Scientist: The binder covers a mostly helical surface of a PriCT-2 domain-containing protein from Alistipes ihumii, where aromatic and aliphatic side chains lie among charged ones.

The target sequence is: MMYTDEISNEIRDASFLPKKKITEHKTMNPEYCFSLVETLVDELRKRKANIAENRSDRYAIGCSLASELKERGRAFFHTVSSLSAKYDARKCNRQYDRCLIHCDRYTLDTFFRYCKEAWLRW

The starting design, a 67-residue minibinder, is: QSIREIHREFIEVLKKFGAPESIIEEFESLEGDPEAFFEAMMDVLVRVENPEGQEELLGVFKKFLRQ

Backbone model:
Amino acid sequence: MMYTDEISNEIRDASFLPKKKITEHKTMNPEYCFSLVETLVDELRKRKANIAENRSDRYAIGCSLASELKERGRAFFHTVSSLSAKYDARKCNRQYDRCLIHCDRYTLDTFFRYCKEAWLRW
Amino acid sequence: QSIREIHREFIEVLKKFGAPESIIEEFESLEGDPEAFFEAMMDVLVRVENPEGQEELLGVFKKFLRQ
């Protein structure tokens, strides 16, 4: 069983890792955030890992990208969406426009979870 | 560069930037399990706040992805 909680009281106050249960979102360094997402999106494309096939997954991913990256996430959303045979660029743009409006309850954590789940199948 | 060397490089960077011993032990237990190591690396990458740590850890992560 993976030790995913990193639980314990022993993992506190390292400037290296924030406390797990922070509801206040610290903004990542924008340049780092962009580089990390770019790295993952490039890997998804290279491996043809279609994580946005169904509508609900695609919407969650779009909102996740929009929450942190705003307009800069649009190109990433296109790249991720384009891995589906159902991809349509105009529809994808409209979907991202909606994500920009409705992303206030999302963080990038959603996108990262989808990437981790896809890795298990790579 | 071998995947085992890349795993150890990631662990050494974690030590350099002061990761707790329990985190180091977790990563050491995952050597030889690339699926689990990837997941653990992601968990660190999304939480690391030190800019130099971000840069170095992401660099090793990119090496891992290229194998």

What holds them together?

Colleague: Every structure and outcome here is computed by structure prediction, not measured. The binder's third and fourth helices lie across the target's Tyr32, Leu36, Leu40, Phe112, Lys116 and Trp119.

Scientist: What happens when the binder takes V44E, L58M and F61V? Val44 grazes target Phe16, Leu58 rests on target Tyr32, Ser35 and Leu36, and Phe61 on target Thr39 and Leu40.

Colleague: A large predicted loss, with no reliable pose left to inspect. Shrinking Phe61 and reshaping Leu58 may spoil the fourth helix's hydrophobic fit, though the added charge could also contribute.

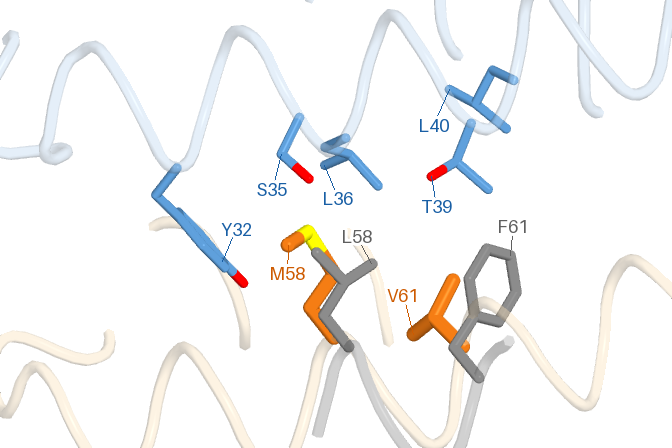
L58M and F61V near target Tyr32, Leu36 and Leu40, with old side chains gray, new ones orange and target residues blue. In every panel, a dashed line is a polar contact in that particular model; a bond that most other predictions lack is treated as absent in the text.

Scientist: From the starting design again, what about E35D, E39I, L58G and L65H? On the target, Glu35 touches Leu120, Glu39 touches Lys116, Leu58 covers Tyr32 and Leu36, and Leu65 meets Glu43 and Trp119.

Colleague: Predicted binding is much weaker. The binder shifts, Asp35 pairs with target Arg47, and His65 hydrogen-bonds to target Asp42. Those polar contacts probably cannot replace two leucines: Gly58 hardly reaches the target, and binder Phe64 also leaves target Trp119.

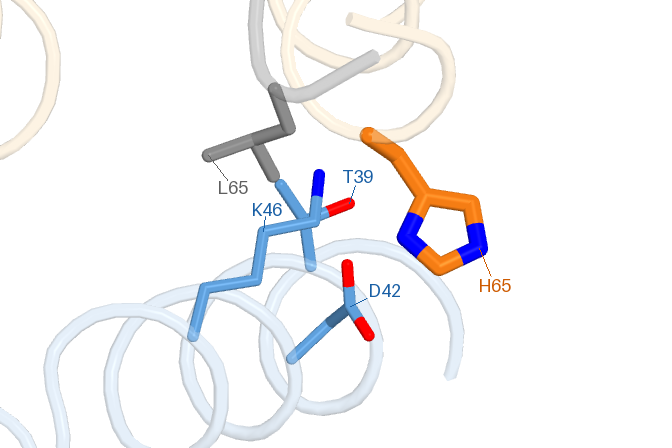
L65H near target Thr39, Asp42 and Lys46, with the old binder laid onto the new pose.

Scientist: And E26D, L45Q and V46F? Glu26 has no stable contact. Leu45 lies against target Leu36, its backbone hydrogen-bonding to target Tyr32, and Val46 touches target Phe112.

Colleague: Predicted affinity decreases. Phe46 reaches target Ile22, Met28, Cys33 and Phe112, but the pose moves and Gln45 keeps only Tyr32. The bulky ring may displace the helix, while glutamine is a poor partner for target Leu36.

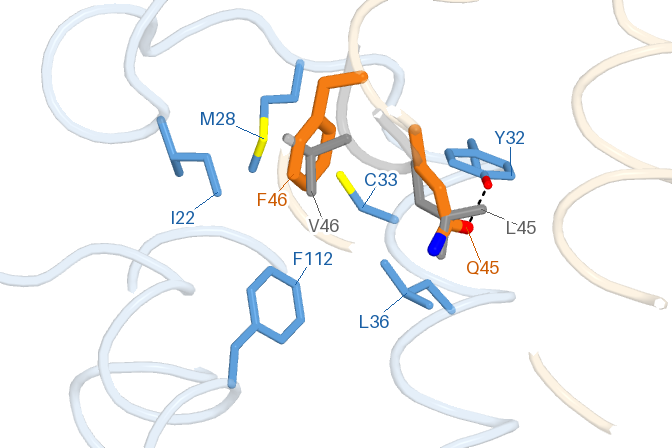
V46F and L45Q near target Met28, Tyr32 and Phe112, with the old binder laid onto the new pose.

Scientist: Take L14F, F38L and M42E. Leu14 contacts target Phe16, Phe38 lies on target Lys116 and Trp119, and Met42 sits among target Leu40, Phe112 and Lys116.

Colleague: This variant is predicted to be strongly deleterious, and no dependable pose emerges. I suspect the cost of burying glutamate against leucine and phenylalanine, perhaps compounded by losing the ring at 38.

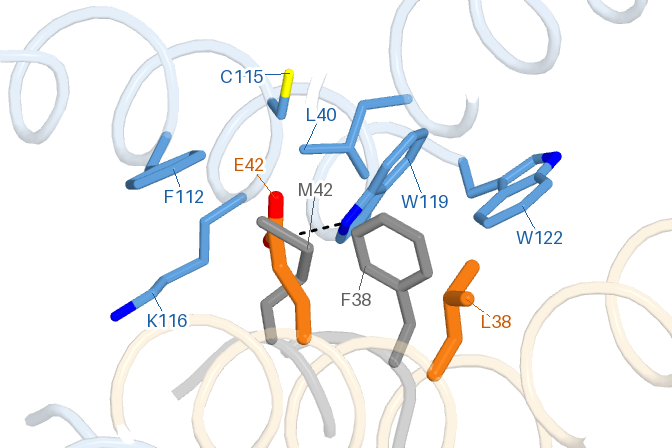
M42E and F38L near target Leu40, Phe112, Lys116 and Trp119.

Scientist: How about F17M, L30E, E39R and L45K? Phe17 brushes target Phe16, Leu30 has no lasting contact, Glu39 touches target Lys116, and Leu45 meets target Tyr32 and Leu36.

Colleague: Binding is predicted to be weaker. In a shifted pose, Met17 and Arg39 make no stable contact, and Lys45 touches Tyr32 but gives up Leu36. Arginine may be repelled by target Lys116, and lysine likely suits the hydrophobic site poorly.

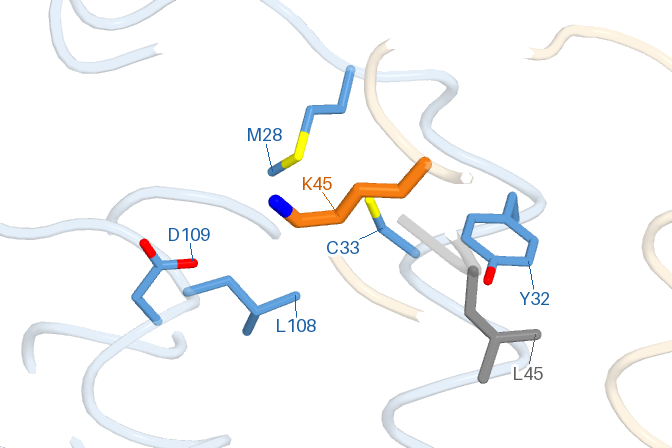
L45K near target Met28, Tyr32 and Cys33, with the old binder laid onto the new pose.

Scientist: What of L30H, E35L, L45F and Q54V? Leu30 is out of contact, Glu35 touches target Leu120, Leu45 touches target Leu36, and both Leu45 and Gln54 meet target Tyr32.

Colleague: Predicted affinity falls sharply. Leu35 moves onto target Lys116, Phe45 keeps Leu36 and Val54 keeps Tyr32, but binder Met42 slips off target Leu40. A ring at 45 may be too bulky, though the contacts do not explain so large a drop.

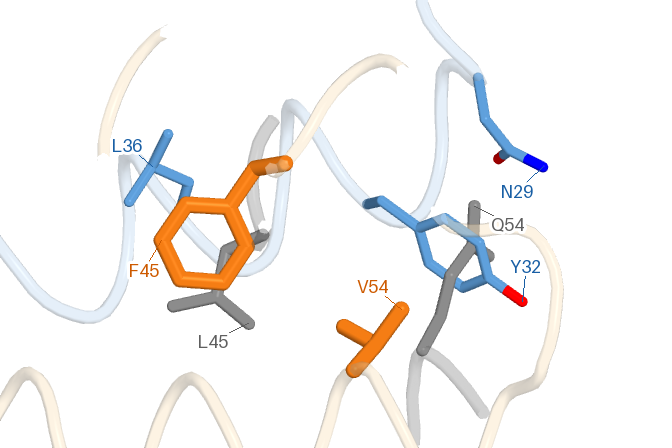
L45F and Q54V near target Asn29, Tyr32 and Leu36.

Scientist: Now E26D, F38R, D43Q and R47K. Glu26 and Arg47 lack steady partners, Phe38 covers target Lys116 and Trp119, and Asp43 forms a salt bridge with that lysine.

Colleague: The predicted loss is large. Arg38 retains only Trp119, Gln43 scarcely meets Lys116, and binder Glu39 takes over the salt bridge as the pose changes. Replacing an aromatic ring with a positive charge beside the target's lysine is a plausible cause.

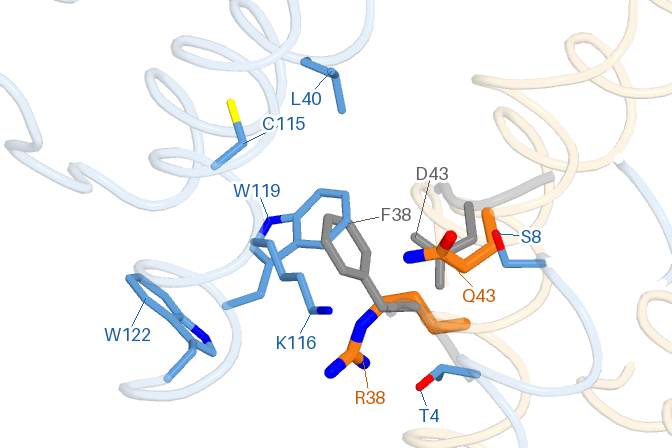
F38R and D43Q near target Cys115, Lys116 and Trp119.

Scientist: What do E35G, E39A, E49K and Q54A do? Glu35 and Glu39 contact target Leu120 and Lys116 respectively, Glu49 in the loop grazes target Ser15, and Gln54 touches target Tyr32.

Colleague: They are predicted to be deleterious together. The binder shifts, and both alanines keep their partners, while Gly35 and Lys49 make only glancing contacts. Lys49 lies near target Lys26, so that charge reversal may be unfavorable.

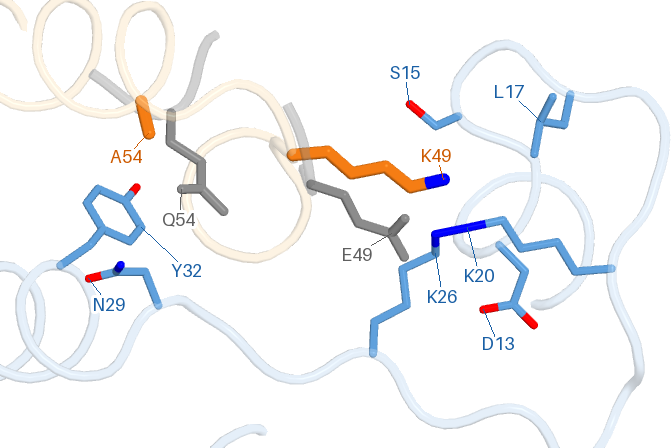
E49K and Q54A near target Ser15, Lys26 and Tyr32.

Scientist: Consider L30V, F38L, M42P and E49D. Leu30 has no steady partner and Glu49 skims target Ser15, while Phe38 and Met42 together cover target Leu40, Phe112, Lys116 and Trp119.

Colleague: Predicted binding weakens greatly. The pose changes and Asp49 gains a backbone hydrogen bond to Ser15, but Leu38 and Pro42 no longer cover Leu40 or Lys116. Proline lacks an amide hydrogen, so it probably distorts the third helix too.

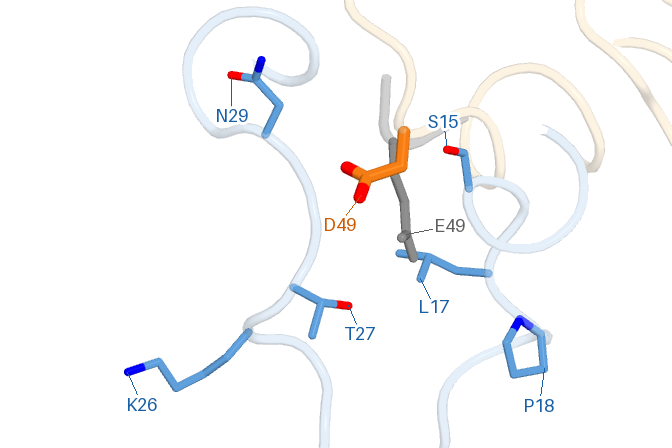
E49D near target Ser15, Leu17 and Lys26.

Scientist: And I23M, P34T, L45M and L57Y? Ile23 and Leu57 make no stable target contact, Pro34 brushes target Trp119, and Leu45 meets target Tyr32 and Leu36.

Colleague: A predicted loss. Met23 reaches target Ala14 and Phe16, and Thr34 still just brushes Trp119. Met45 keeps the backbone bond to Tyr32 but leaves Leu36, which may matter more than the added contacts.

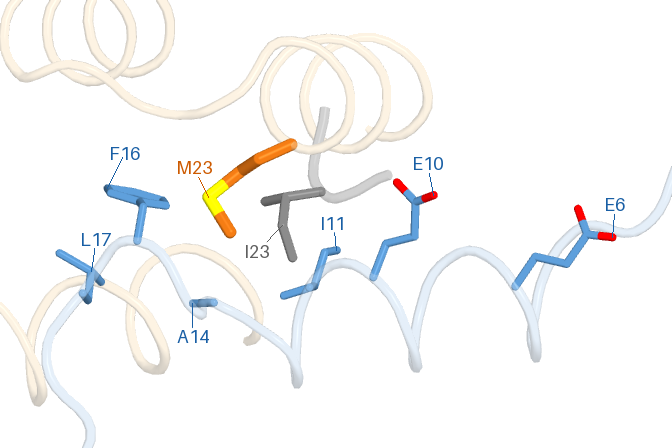
I23M near target Ala14, Phe16 and Leu17.

Scientist: What about E35D, L58K and F61M? Glu35 touches target Leu120, Leu58 covers target Tyr32, Ser35 and Leu36, and Phe61 covers target Thr39 and Leu40.

Colleague: Predicted affinity goes down. Met61 keeps its partners and adds Leu36, but Lys58 trades its packing for a hydrogen bond to Ser35, and binder Phe38 slides off target Trp119. That polar bond seems a poor exchange for nonpolar cover.

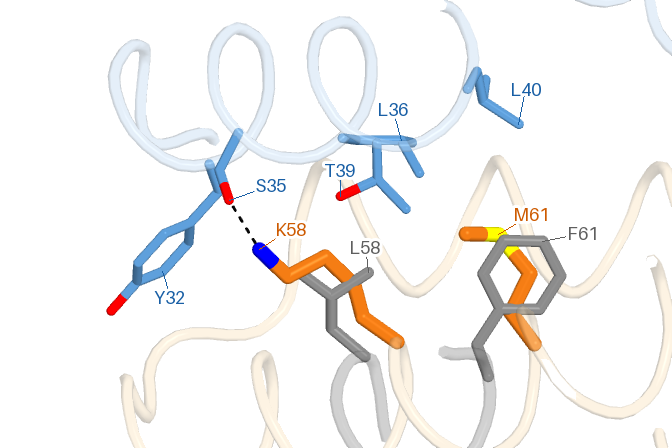
L58K and F61M near target Ser35, Leu36 and Leu40.

Scientist: Take E26M, E35Y, R47A and L58T. Glu26 and Arg47 have no lasting contact, Glu35 meets target Leu120, and Leu58 lies across target Tyr32, Ser35 and Leu36.

Colleague: These are predicted to be highly deleterious. Met26 finds target Ile7 and Tyr35 spreads over target Trp119 and Leu120, yet Thr58 only skims Tyr32. Peripheral additions apparently cannot offset the missing leucine, and the starting design remains the best design so far.

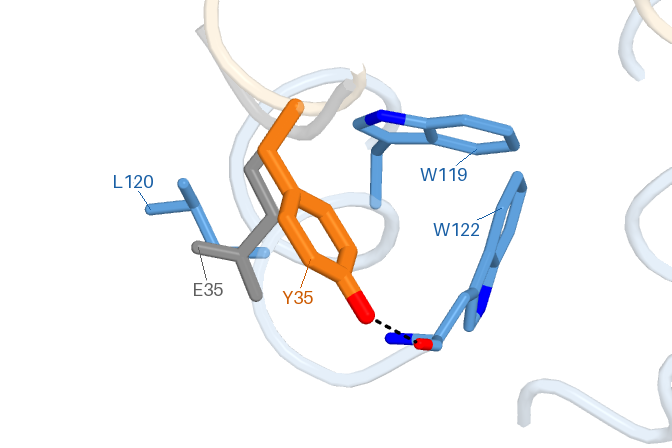
E35Y near target Trp119, Leu120 and Trp122.

Scientist: How do E12A, E35G and V48A fare? Glu12 has no steady contact, Glu35 rests on target Leu120, and Val48 in the loop grazes target Phe16 and Tyr32.

Colleague: Predicted affinity increases, making this the best design so far. The new residues hardly touch the target, but the binder resettles. Its Pro34 meets target Trp119, its Met42 reaches target Leu36, and its Glu39 replaces Asp43 in the salt bridge to target Lys116. Smaller side chains may allow a better seating, although E35G also appears in a variant with a predicted loss, so it cannot take the credit alone.

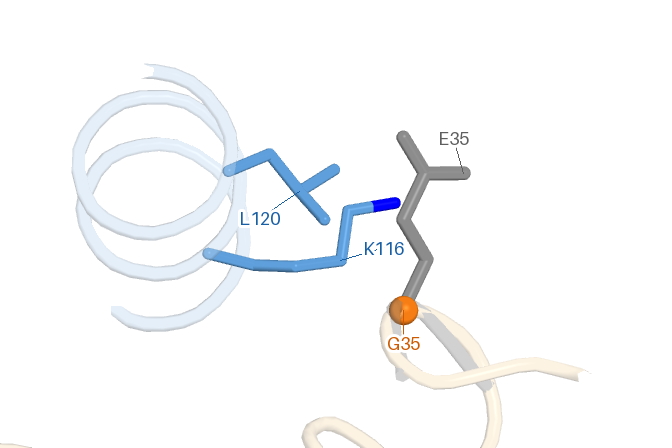
E35G near target Lys116 and Leu120, with the old binder laid onto the new pose.

Scientist: Keeping those, what about L14M, E39K, E49A and F64N? Leu14 touches target Phe16, and Glu39 pairs with target Lys116. Glu49 now lies on target Ser15 and Phe16, and Phe64 on target Trp119, each with a backbone hydrogen bond.

Colleague: Predicted binding is far weaker. Met14 and Asn64 lose contact, Ala49 barely reaches Phe16, and Lys39 stays beside Lys116 without the salt bridge. The binder shifts, and its Pro34 leaves Trp119 too. Uncovering that tryptophan and pairing like charges probably both hurt.

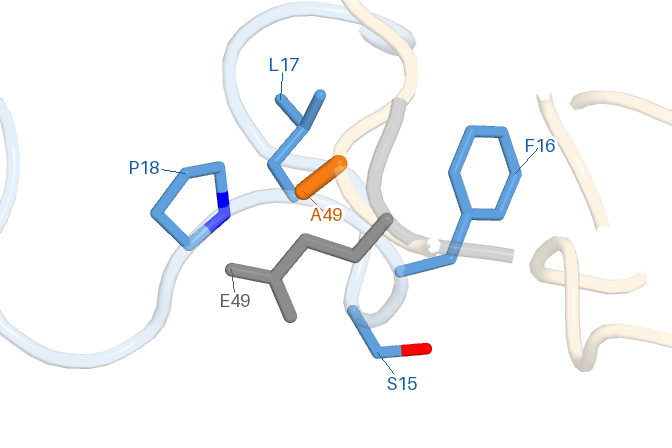
E49A near target Ser15, Phe16 and Leu17.

Scientist: On that same best design so far, what of I23T, M42I, L45I and V46A? Ile23 touches target Leu17. Met42, Leu45 and Val46 all meet target Leu36, with Met42 also on target Leu40 and Phe112, and Val46 on target Met28, Cys33 and Phe112.

Colleague: A predicted gain, so all four mutations carry forward. Thr23 loses contact, Ile42 holds Leu36 and Phe112, Ile45 holds Leu36, and Ala46 keeps only its backbone bond to target Asn29. Binder Ala48 now rests on target Tyr32. Compact nonpolar side chains may fit more snugly here, though the contacts alone do not explain the gain.

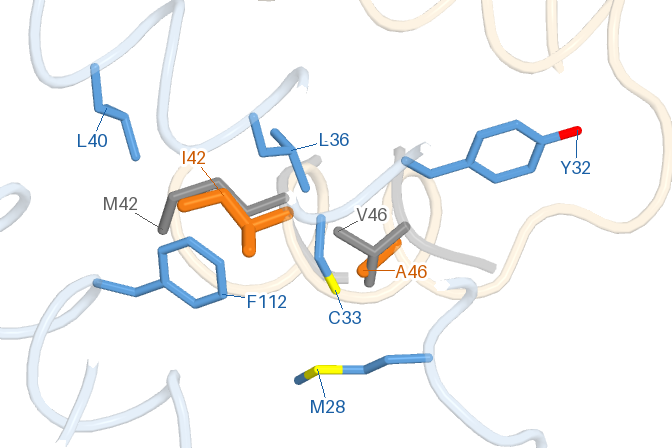
V46A and M42I near target Met28, Leu36 and Phe112.

Scientist: From there, what do E39S, A48S and Q54F do? Glu39 forms the salt bridge to target Lys116, while Ala48 and Gln54 touch target Tyr32.

Colleague: The combination is predicted to be neutral and is not kept. Ser39 loses the bridge, Ser48 stays on Tyr32, and Phe54 covers Tyr32 and target Ser35. Either the extra packing compensates or the bridge contributes little.

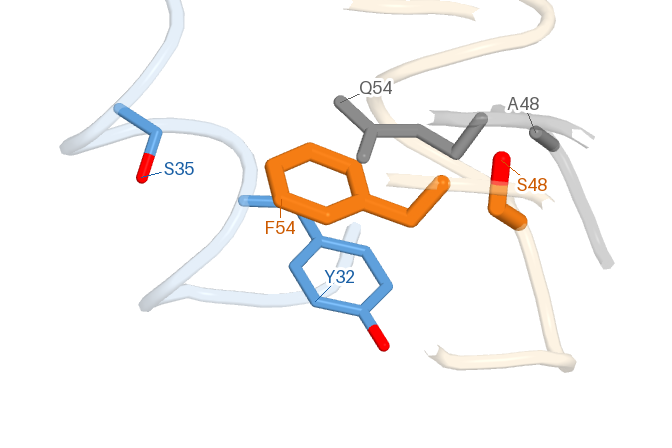
Q54F and A48S near target Tyr32 and Ser35.

Scientist: And F38Y, R47W and L65I? Phe38 covers target Cys115, Lys116 and Trp119. Arg47 touches target Met28 and hydrogen-bonds to the backbone of target Lys26. Leu65 meets target Leu40, Glu43 and Trp119.

Colleague: Predicted affinity decreases. The pose shifts, Tyr38 hydrogen-bonds to the target's backbone at Phe112 and Lys116, and Ile65 keeps its packing but loses a backbone bond to target Arg47. Trp47 lies on the target's loop without its hydrogen bond, and binder Glu49 loses a salt bridge to Lys26. Those lost polar links may outweigh the new ones.

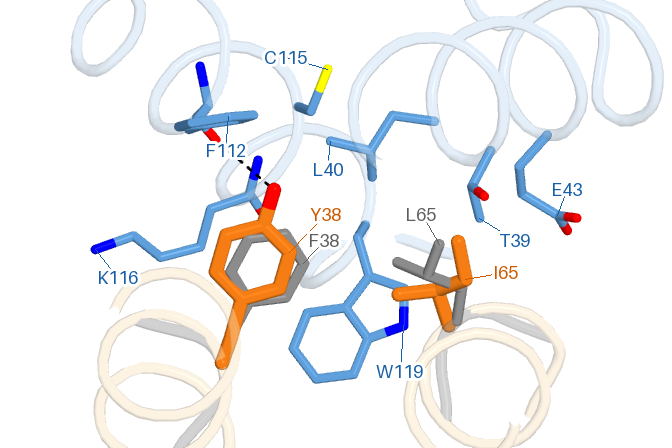
L65I and F38Y near target Leu40, Phe112 and Trp119, with the old binder laid onto the new pose.

Scientist: Which design is best overall?

Colleague: The one combining E12A, I23T, E35G, M42I, L45I, V46A and V48A. Its modelled interface is confident, and its predicted binding is much stronger than the starting design's.

Its sequence is: QSIREIHREFIAVLKKFGAPESTIEEFESLEGDPGAFFEAMIDVIARAENPEGQEELLGVFKKFLRQ

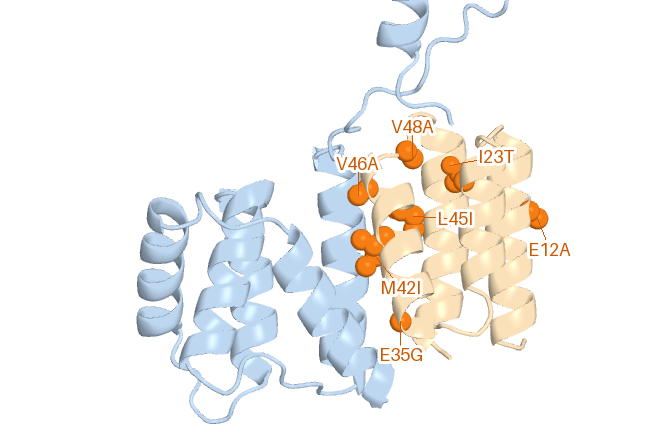
The final complex, with the target pale blue, the binder pale orange and side chains that differ from the start as orange spheres.

Scientist: So what does this target want from a binder?

Colleague: The predictions favor nonpolar cover on two patches. The target's Leu36, Leu40 and Phe112 take binder Ile42, Ile45, Leu58 and Phe61, while its Trp119 takes Pro34, Phe38, Phe64 and Leu65. Small residues suit binder positions 35, 46 and 48 in this combination. Around the edge, binder Glu39 and Glu49 pair with target Lys116 and Lys26, and binder Arg47 bonds to the target's backbone.

Since mutations always come in groups, each preference is an inference. The predictions disfavor charge or proline at binder position 42, polar or aromatic residues at 45, positive charge at 39 or 49, and replacing Phe38, Leu58 or the other large hydrophobic residues of the fourth helix.